# Side-chain swaps in a nanobody against a HIT domain-containing protein

The target is a HIT domain-containing protein from Pseudomonadota: MFKLNNRIEQDSFLVKEYNNFQIRIMDVSEVFWVILIPTKINLVELSDLDINERNYLLNFIIELGDFLKSKGRYDKTNIGMLGNVVSQLHLHLVLRKKSDPAWPSPVWGYNFKIKIDENSKTNRSNLILQFSKKYLKFYKNKIT

The starting nanobody, numbered sequentially along the chain: EVQLVESGGGLVQAGGSLRLSCVASGISLRTPGMAWYRQPPGNERDWVATILFRSTNYADSVKGRFTVSRDNAKNTLYLQMNSLEPEDTATYYCWDLVRDIWGQGTLVTVSS

A model of the two together, with the target as the first chain:
Amino acid sequence: MFKLNNRIEQDSFLVKEYNNFQIRIMDVSEVFWVILIPTKINLVELSDLDINERNYLLNFIIELGDFLKSKGRYDKTNIGMLGNVVSQLHLHLVLRKKSDPAWPSPVWGYNFKIKIDENSKTNRSNLILQFSKKYLKFYKNKIT
Amino acid sequence: EVQLVESGGGLVQAGGSLRLSCVASGISLRTPGMAWYRQPPGNERDWVATILFRSTNYADSVKGRFTVSRDNAKNTLYLQMNSLEPEDTATYYCWDLVRDIWGQGTLVTVSS
């Protein structure tokens, strides 16, 4: 049975859950920081997913990043996987502004001070949920 | 298996009140968002209300009359419906918008 890593659970909020992965937002006010977590057991590297699963996930995170960027004034998306502290496979999608406190450095390892407030949590979550409806409809049309 | 079961529907006269419940089973207590929809006879499902984290939103047709709330300890979503009108007659469905899970519905009939 899939079990989410405790550190991920403590540091983030669930927004959307599909059969094979979930989408969470990090408890950080200063950056719009999203993580995607495949829900198969014993995943530590992206190559642990079969080719169809990883292609779908990569296309999903790319399209999500473009969508979220279009909804605000962001300068860049960052997409990555590390796993040095939390080995459970999770993909990062971070919407970057030149004004964010970590710019130009990656957000990994930066000590953010401000937890997300309820309005930001709801607004960021609504954007992800809006994308999820749109992406599922698009994908079903391509298959049929 | 994850299931949503609605209850509290029935026949009520115009001006009356009902409280609908939607009990979730087989899912975590940590669902961030739930919604109510309704399907009038012979029509499509219409959005009624959404609760996402602590934020609530309502369709214009029910604002001020309906209140959505939830009790995460009981895995239960509520819809308090006041000042009911015949146009509120519908099958009411709850929806876990995080997992795309729908209940089977509970019928509300408002007689004039």

Every structure and every effect on binding described here comes from computation, not experiment.

## Phenylalanine for Leu52, serine for Asp100

Placing phenylalanine at the binder's Leu52 and serine at its Asp100 is predicted to be very unfavorable for binding. Leu52, in CDR2, rests against the target's Thr122 and Leu129, while Asp100, in CDR3, forms a salt bridge with target Lys16. The mutant cannot be placed reliably, and either swap could be responsible.

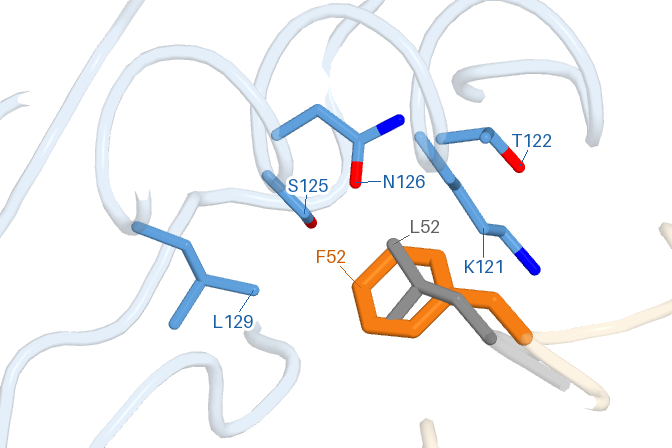
Phenylalanine (orange) in place of Leu52 (gray), with target Lys121, Thr122, Ser125, Asn126 and Leu129 (blue). These views use one predicted model apiece and draw its polar contacts as dashes; some don't hold up in repeat predictions, and the text doesn't count them.

## Proline for Leu52

With proline in place of Leu52, the modelled complex seems far more loosely bound. No dependable binding position emerges. Proline probably cannot reach across the target helix from Thr122 to Leu129, and it also restricts the backbone.

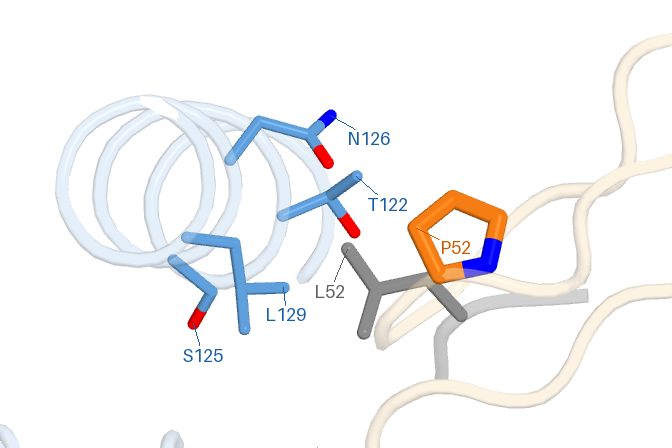
Proline in place of Leu52, overlaid on the parent's pose, with target Thr122, Ser125, Asn126 and Leu129.

## Lysine for Arg30, phenylalanine for Leu52

The mutant with lysine in place of Arg30 and phenylalanine in place of Leu52 is predicted to engage the target much less strongly than the parent sequence. Its placement is uncertain. Arg30, in CDR1, has no lasting target contact to lose, so suspicion falls on position 52, though this pair cannot settle the matter.

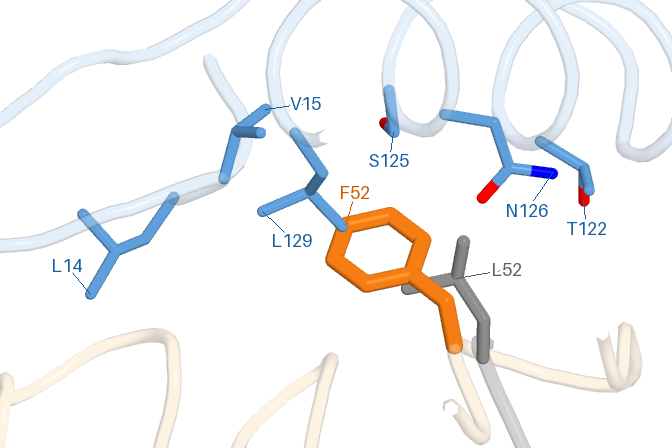
Phenylalanine in place of Leu52, with target Leu14, Val15, Thr122, Ser125, Asn126 and Leu129.

## Threonine for Val98

Compared with the parent sequence, the binder carrying threonine in place of Val98 shows a gain in predicted affinity. This CDR3 valine lies against target Leu14, Val15 and Lys16 and makes a backbone-to-backbone hydrogen bond with Glu17. Threonine keeps all but the Val15 packing, and binder Leu52 gains contact with target Ser125.

Threonine has valine's branched shape plus a hydroxyl, which may suit the polar backbone of the target strand. The swap is carried forward.

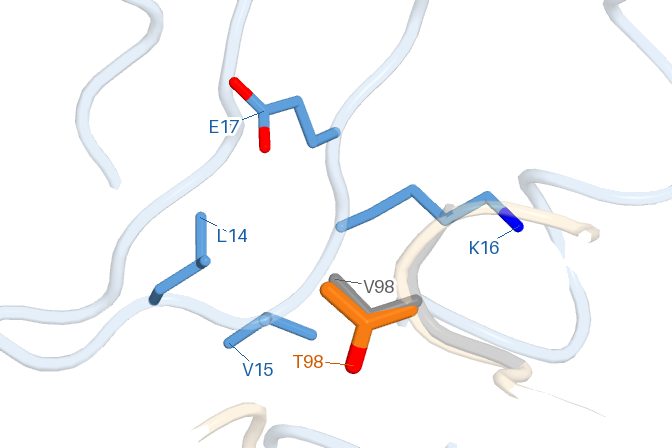
Threonine in place of Val98, with target Leu14, Val15, Lys16 and Glu17.

## Valine for Leu52

With valine in place of Leu52, predicted binding is much weaker than for the parent sequence. Leucine now touches target Thr122, Ser125 and Leu129, whereas the mutant has no trustworthy docking position. Valine is also hydrophobic but shorter, which suggests that reach and shape matter here.

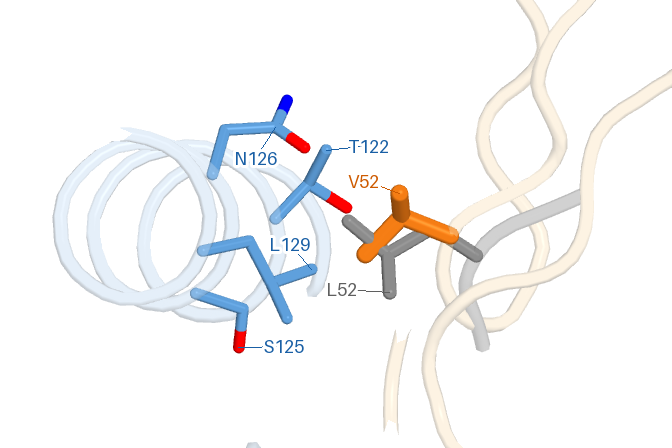
Valine in place of Leu52, with target Thr122, Ser125, Asn126 and Leu129.

## Glutamate for Leu29, lysine for Arg54

Glutamate in place of Leu29, together with lysine in place of Arg54, is computed to be favorable for binding. Leu29, in CDR1, has no steady partner. Glutamate meets target Leu14 and forms a salt bridge with Arg24, although it also approaches the like-charged Glu9. In CDR2, lysine lies against target Glu118 as arginine did, and Leu52 loses its contact with Ser125.

The new salt bridge is a plausible source of the gain, but neither swap is tested alone. Both join the parent sequence.

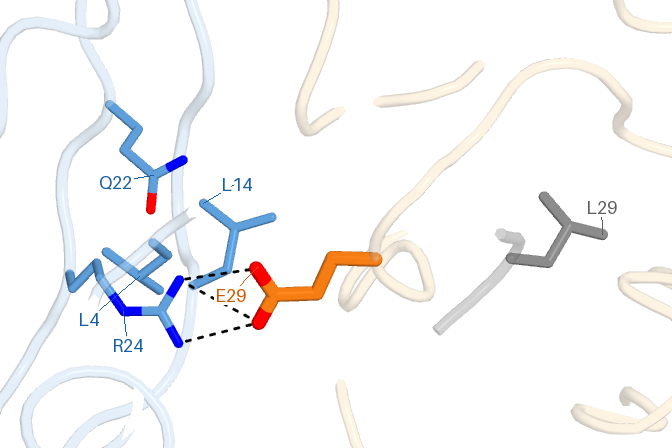
Glutamate in place of Leu29, with the old binder overlaid on the new pose, and target Leu4, Leu14, Gln22 and Arg24.

## Glutamate for Leu97

With glutamate in place of Leu97, the modelled complex seems about as tightly bound. This CDR3 position keeps its backbone hydrogen bond to target Lys16, and glutamate adds contact with Leu129 and a salt bridge with Lys133.

Elsewhere, binder Asp100 loses its salt bridge with Lys16, and Thr98 loses a hydrogen bond that it makes in the current parent to the backbone of target Val15. Gains and losses appear to cancel, and Leu97 stays.

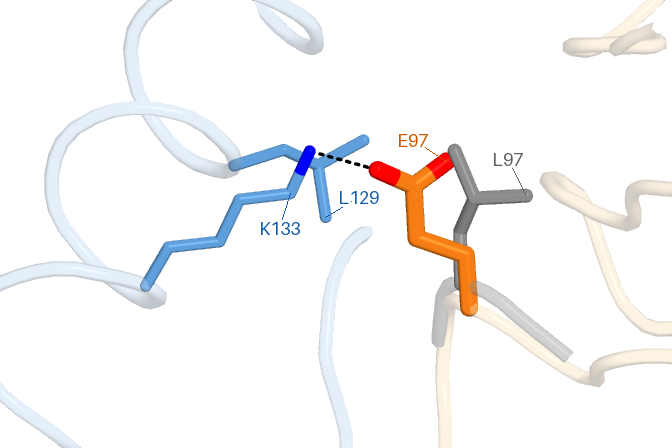
Glutamate in place of Leu97, with target Leu129 and Lys133.

## Proline for Ser55

The mutant with proline in place of Ser55 is expected to engage the target far less strongly than the parent sequence. Serine only grazes target Thr122, yet the mutant finds no reliable position. So light a contact hardly explains the loss; proline may instead distort CDR2.

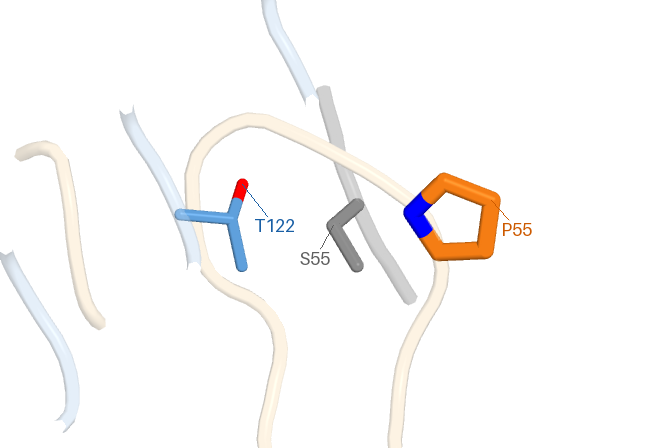
Proline in place of Ser55, with target Thr122.

## Phenylalanine for Leu52

Relative to the parent sequence, the binder carrying only phenylalanine in place of Leu52 shows a large loss of predicted affinity. Leucine's fit against target Thr122 and Leu129 gives way to an uncertain arrangement, perhaps because the rigid ring crowds the helix. This swap could by itself account for both earlier double mutants that contain it.

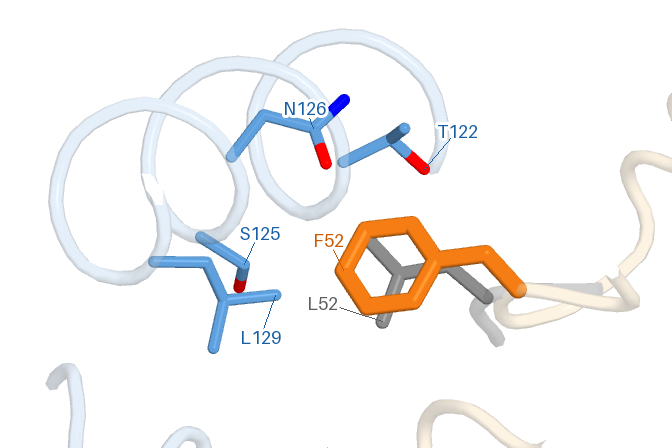
Phenylalanine in place of Leu52, with target Thr122, Ser125, Asn126 and Leu129.

## Threonine for Ser28

With threonine in place of Ser28, computed binding is about the same as for the parent sequence. Neither residue holds a contact with the target from this CDR1 position, so the extra methyl group presumably has little to act on. Serine stays.

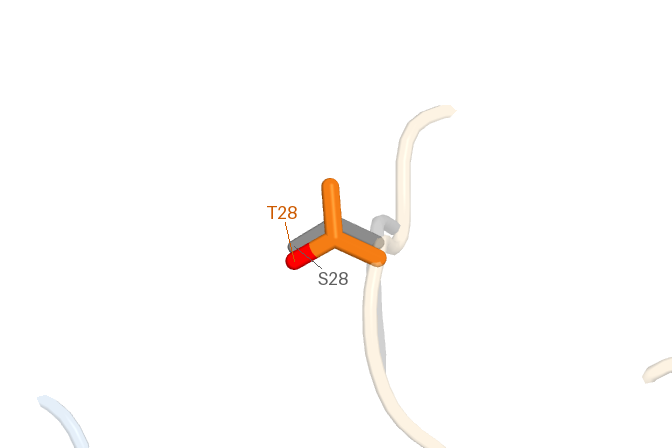
Threonine in place of Ser28, with no target residue near enough to draw.

## Proline for Leu52, phenylalanine for Leu97

Combining proline in place of Leu52 with phenylalanine in place of Leu97 is predicted to be strongly unfavorable for binding. In the parent, Leu52 touches target Thr122 and Leu129, and Leu97 makes a backbone hydrogen bond to Lys16. The mutant cannot be positioned with confidence. Proline alone already causes a large predicted loss, so we learn little about phenylalanine at 97.

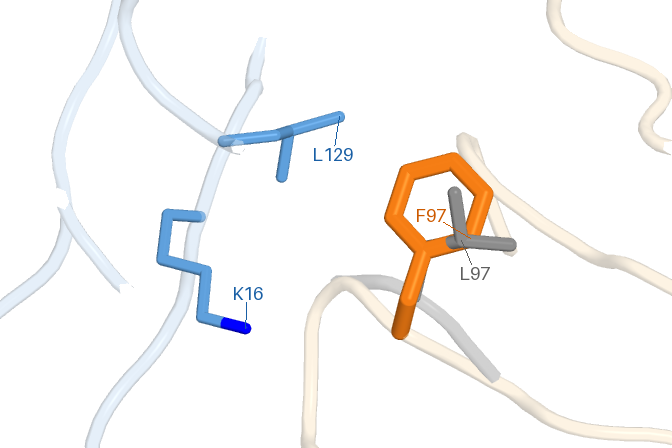
Phenylalanine in place of Leu97, overlaid on the parent's pose, with target Lys16 and Leu129.

## Asparagine for Arg99

With asparagine in place of Arg99, the modelled complex seems much more loosely bound. This CDR3 arginine forms a salt bridge with target Glu17. Asparagine, shorter and uncharged, cannot reproduce it, which may be why no convincing binding mode remains.

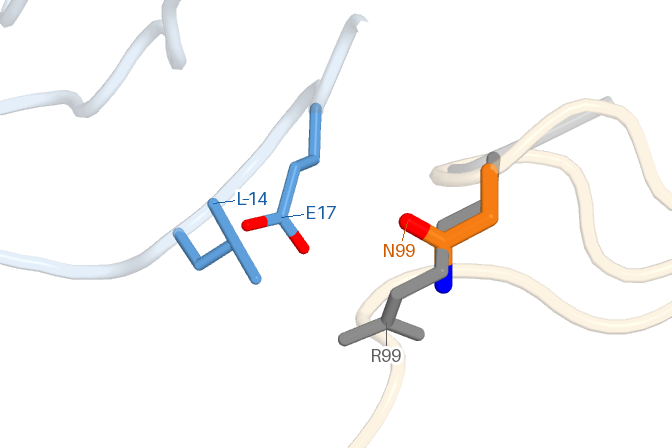
Asparagine in place of Arg99, overlaid on the parent's pose, with target Leu14 and Glu17.

## Valine for Phe53

The mutant with valine in place of Phe53 is predicted to engage the target much less strongly than the parent sequence. The CDR2 ring lies against both Phe13 on a target strand and Lys121 on a target helix. Valine is probably too small to bridge them, and the mutant's placement is unresolved.

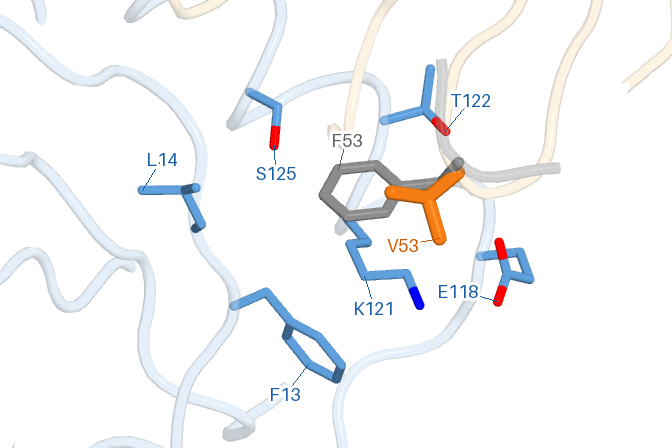
Valine in place of Phe53, overlaid on the parent's pose, with target Phe13, Leu14, Glu118, Lys121, Thr122 and Ser125.

## Serine for Thr31

In comparison to the parent sequence, the binder carrying serine in place of Thr31 gains predicted affinity. Neither side chain at this CDR1 position touches the target consistently, so the contacts do not explain the result. The swap is kept.

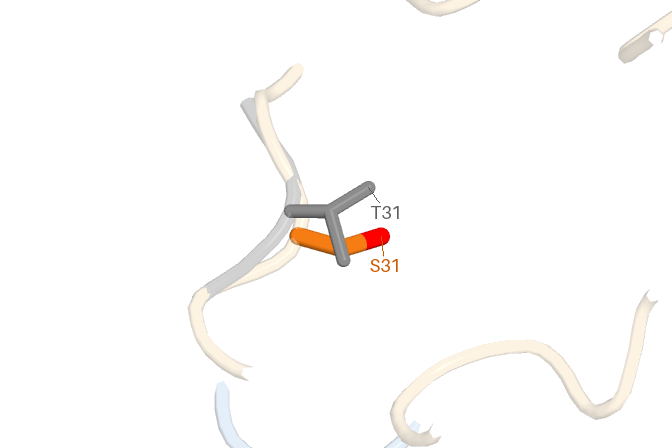
Serine in place of Thr31, with no target residue near enough to draw.

## Lysine for Ser55

With lysine in place of Ser55, expected binding is about the same as for the parent sequence. Both residues touch target Thr122. A long, charged side chain is tolerated here, consistent with proline's problem being its backbone constraint. Serine stays.

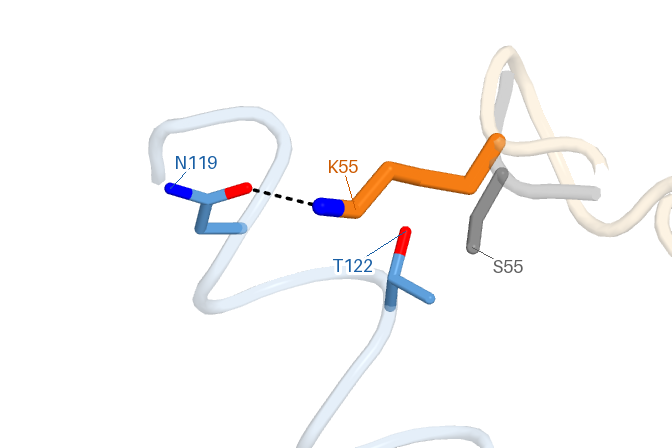
Lysine in place of Ser55, with target Asn119 and Thr122.

## The resulting design

The best design carries Glu29, Ser31, Lys54 and Thr98. Its predicted binding is far better than that of the starting nanobody, and its modelled interface is moderately confident.

Its sequence: EVQLVESGGGLVQAGGSLRLSCVASGISERSPGMAWYRQPPGNERDWVATILFKSTNYADSVKGRFTVSRDNAKNTLYLQMNSLEPEDTATYYCWDLTRDIWGQGTLVTVSS

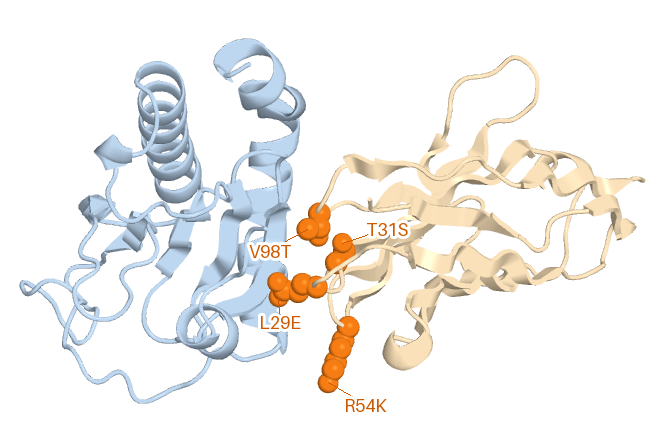
The final complex, with the target pale blue, the binder pale orange and side chains that differ from the start as orange spheres.

## What this target wants from a binder

In CDR2, the predictions favor leucine at 52, against target Thr122, Asn126 and Leu129, and a large aromatic ring at 53, against Phe13 and Lys121. Position 55 accepts serine or lysine.

In CDR3, they favor threonine at 98, hydrogen bonded to the target backbone at Val15 and Glu17, and a long, positive side chain at 99 to pair with Glu17. Binder residues 97 and 100 hold target Lys16 through a backbone hydrogen bond and a salt bridge, though the need for aspartate at 100 is never tested alone.

Glutamate at 29, facing target Arg24, and lysine at 54, beside Glu118, are favored as a pair. Serine at 31 is favored without an evident contact.

The predictions argue against phenylalanine, valine or proline at 52, valine at 53, proline at 55 and asparagine at 99.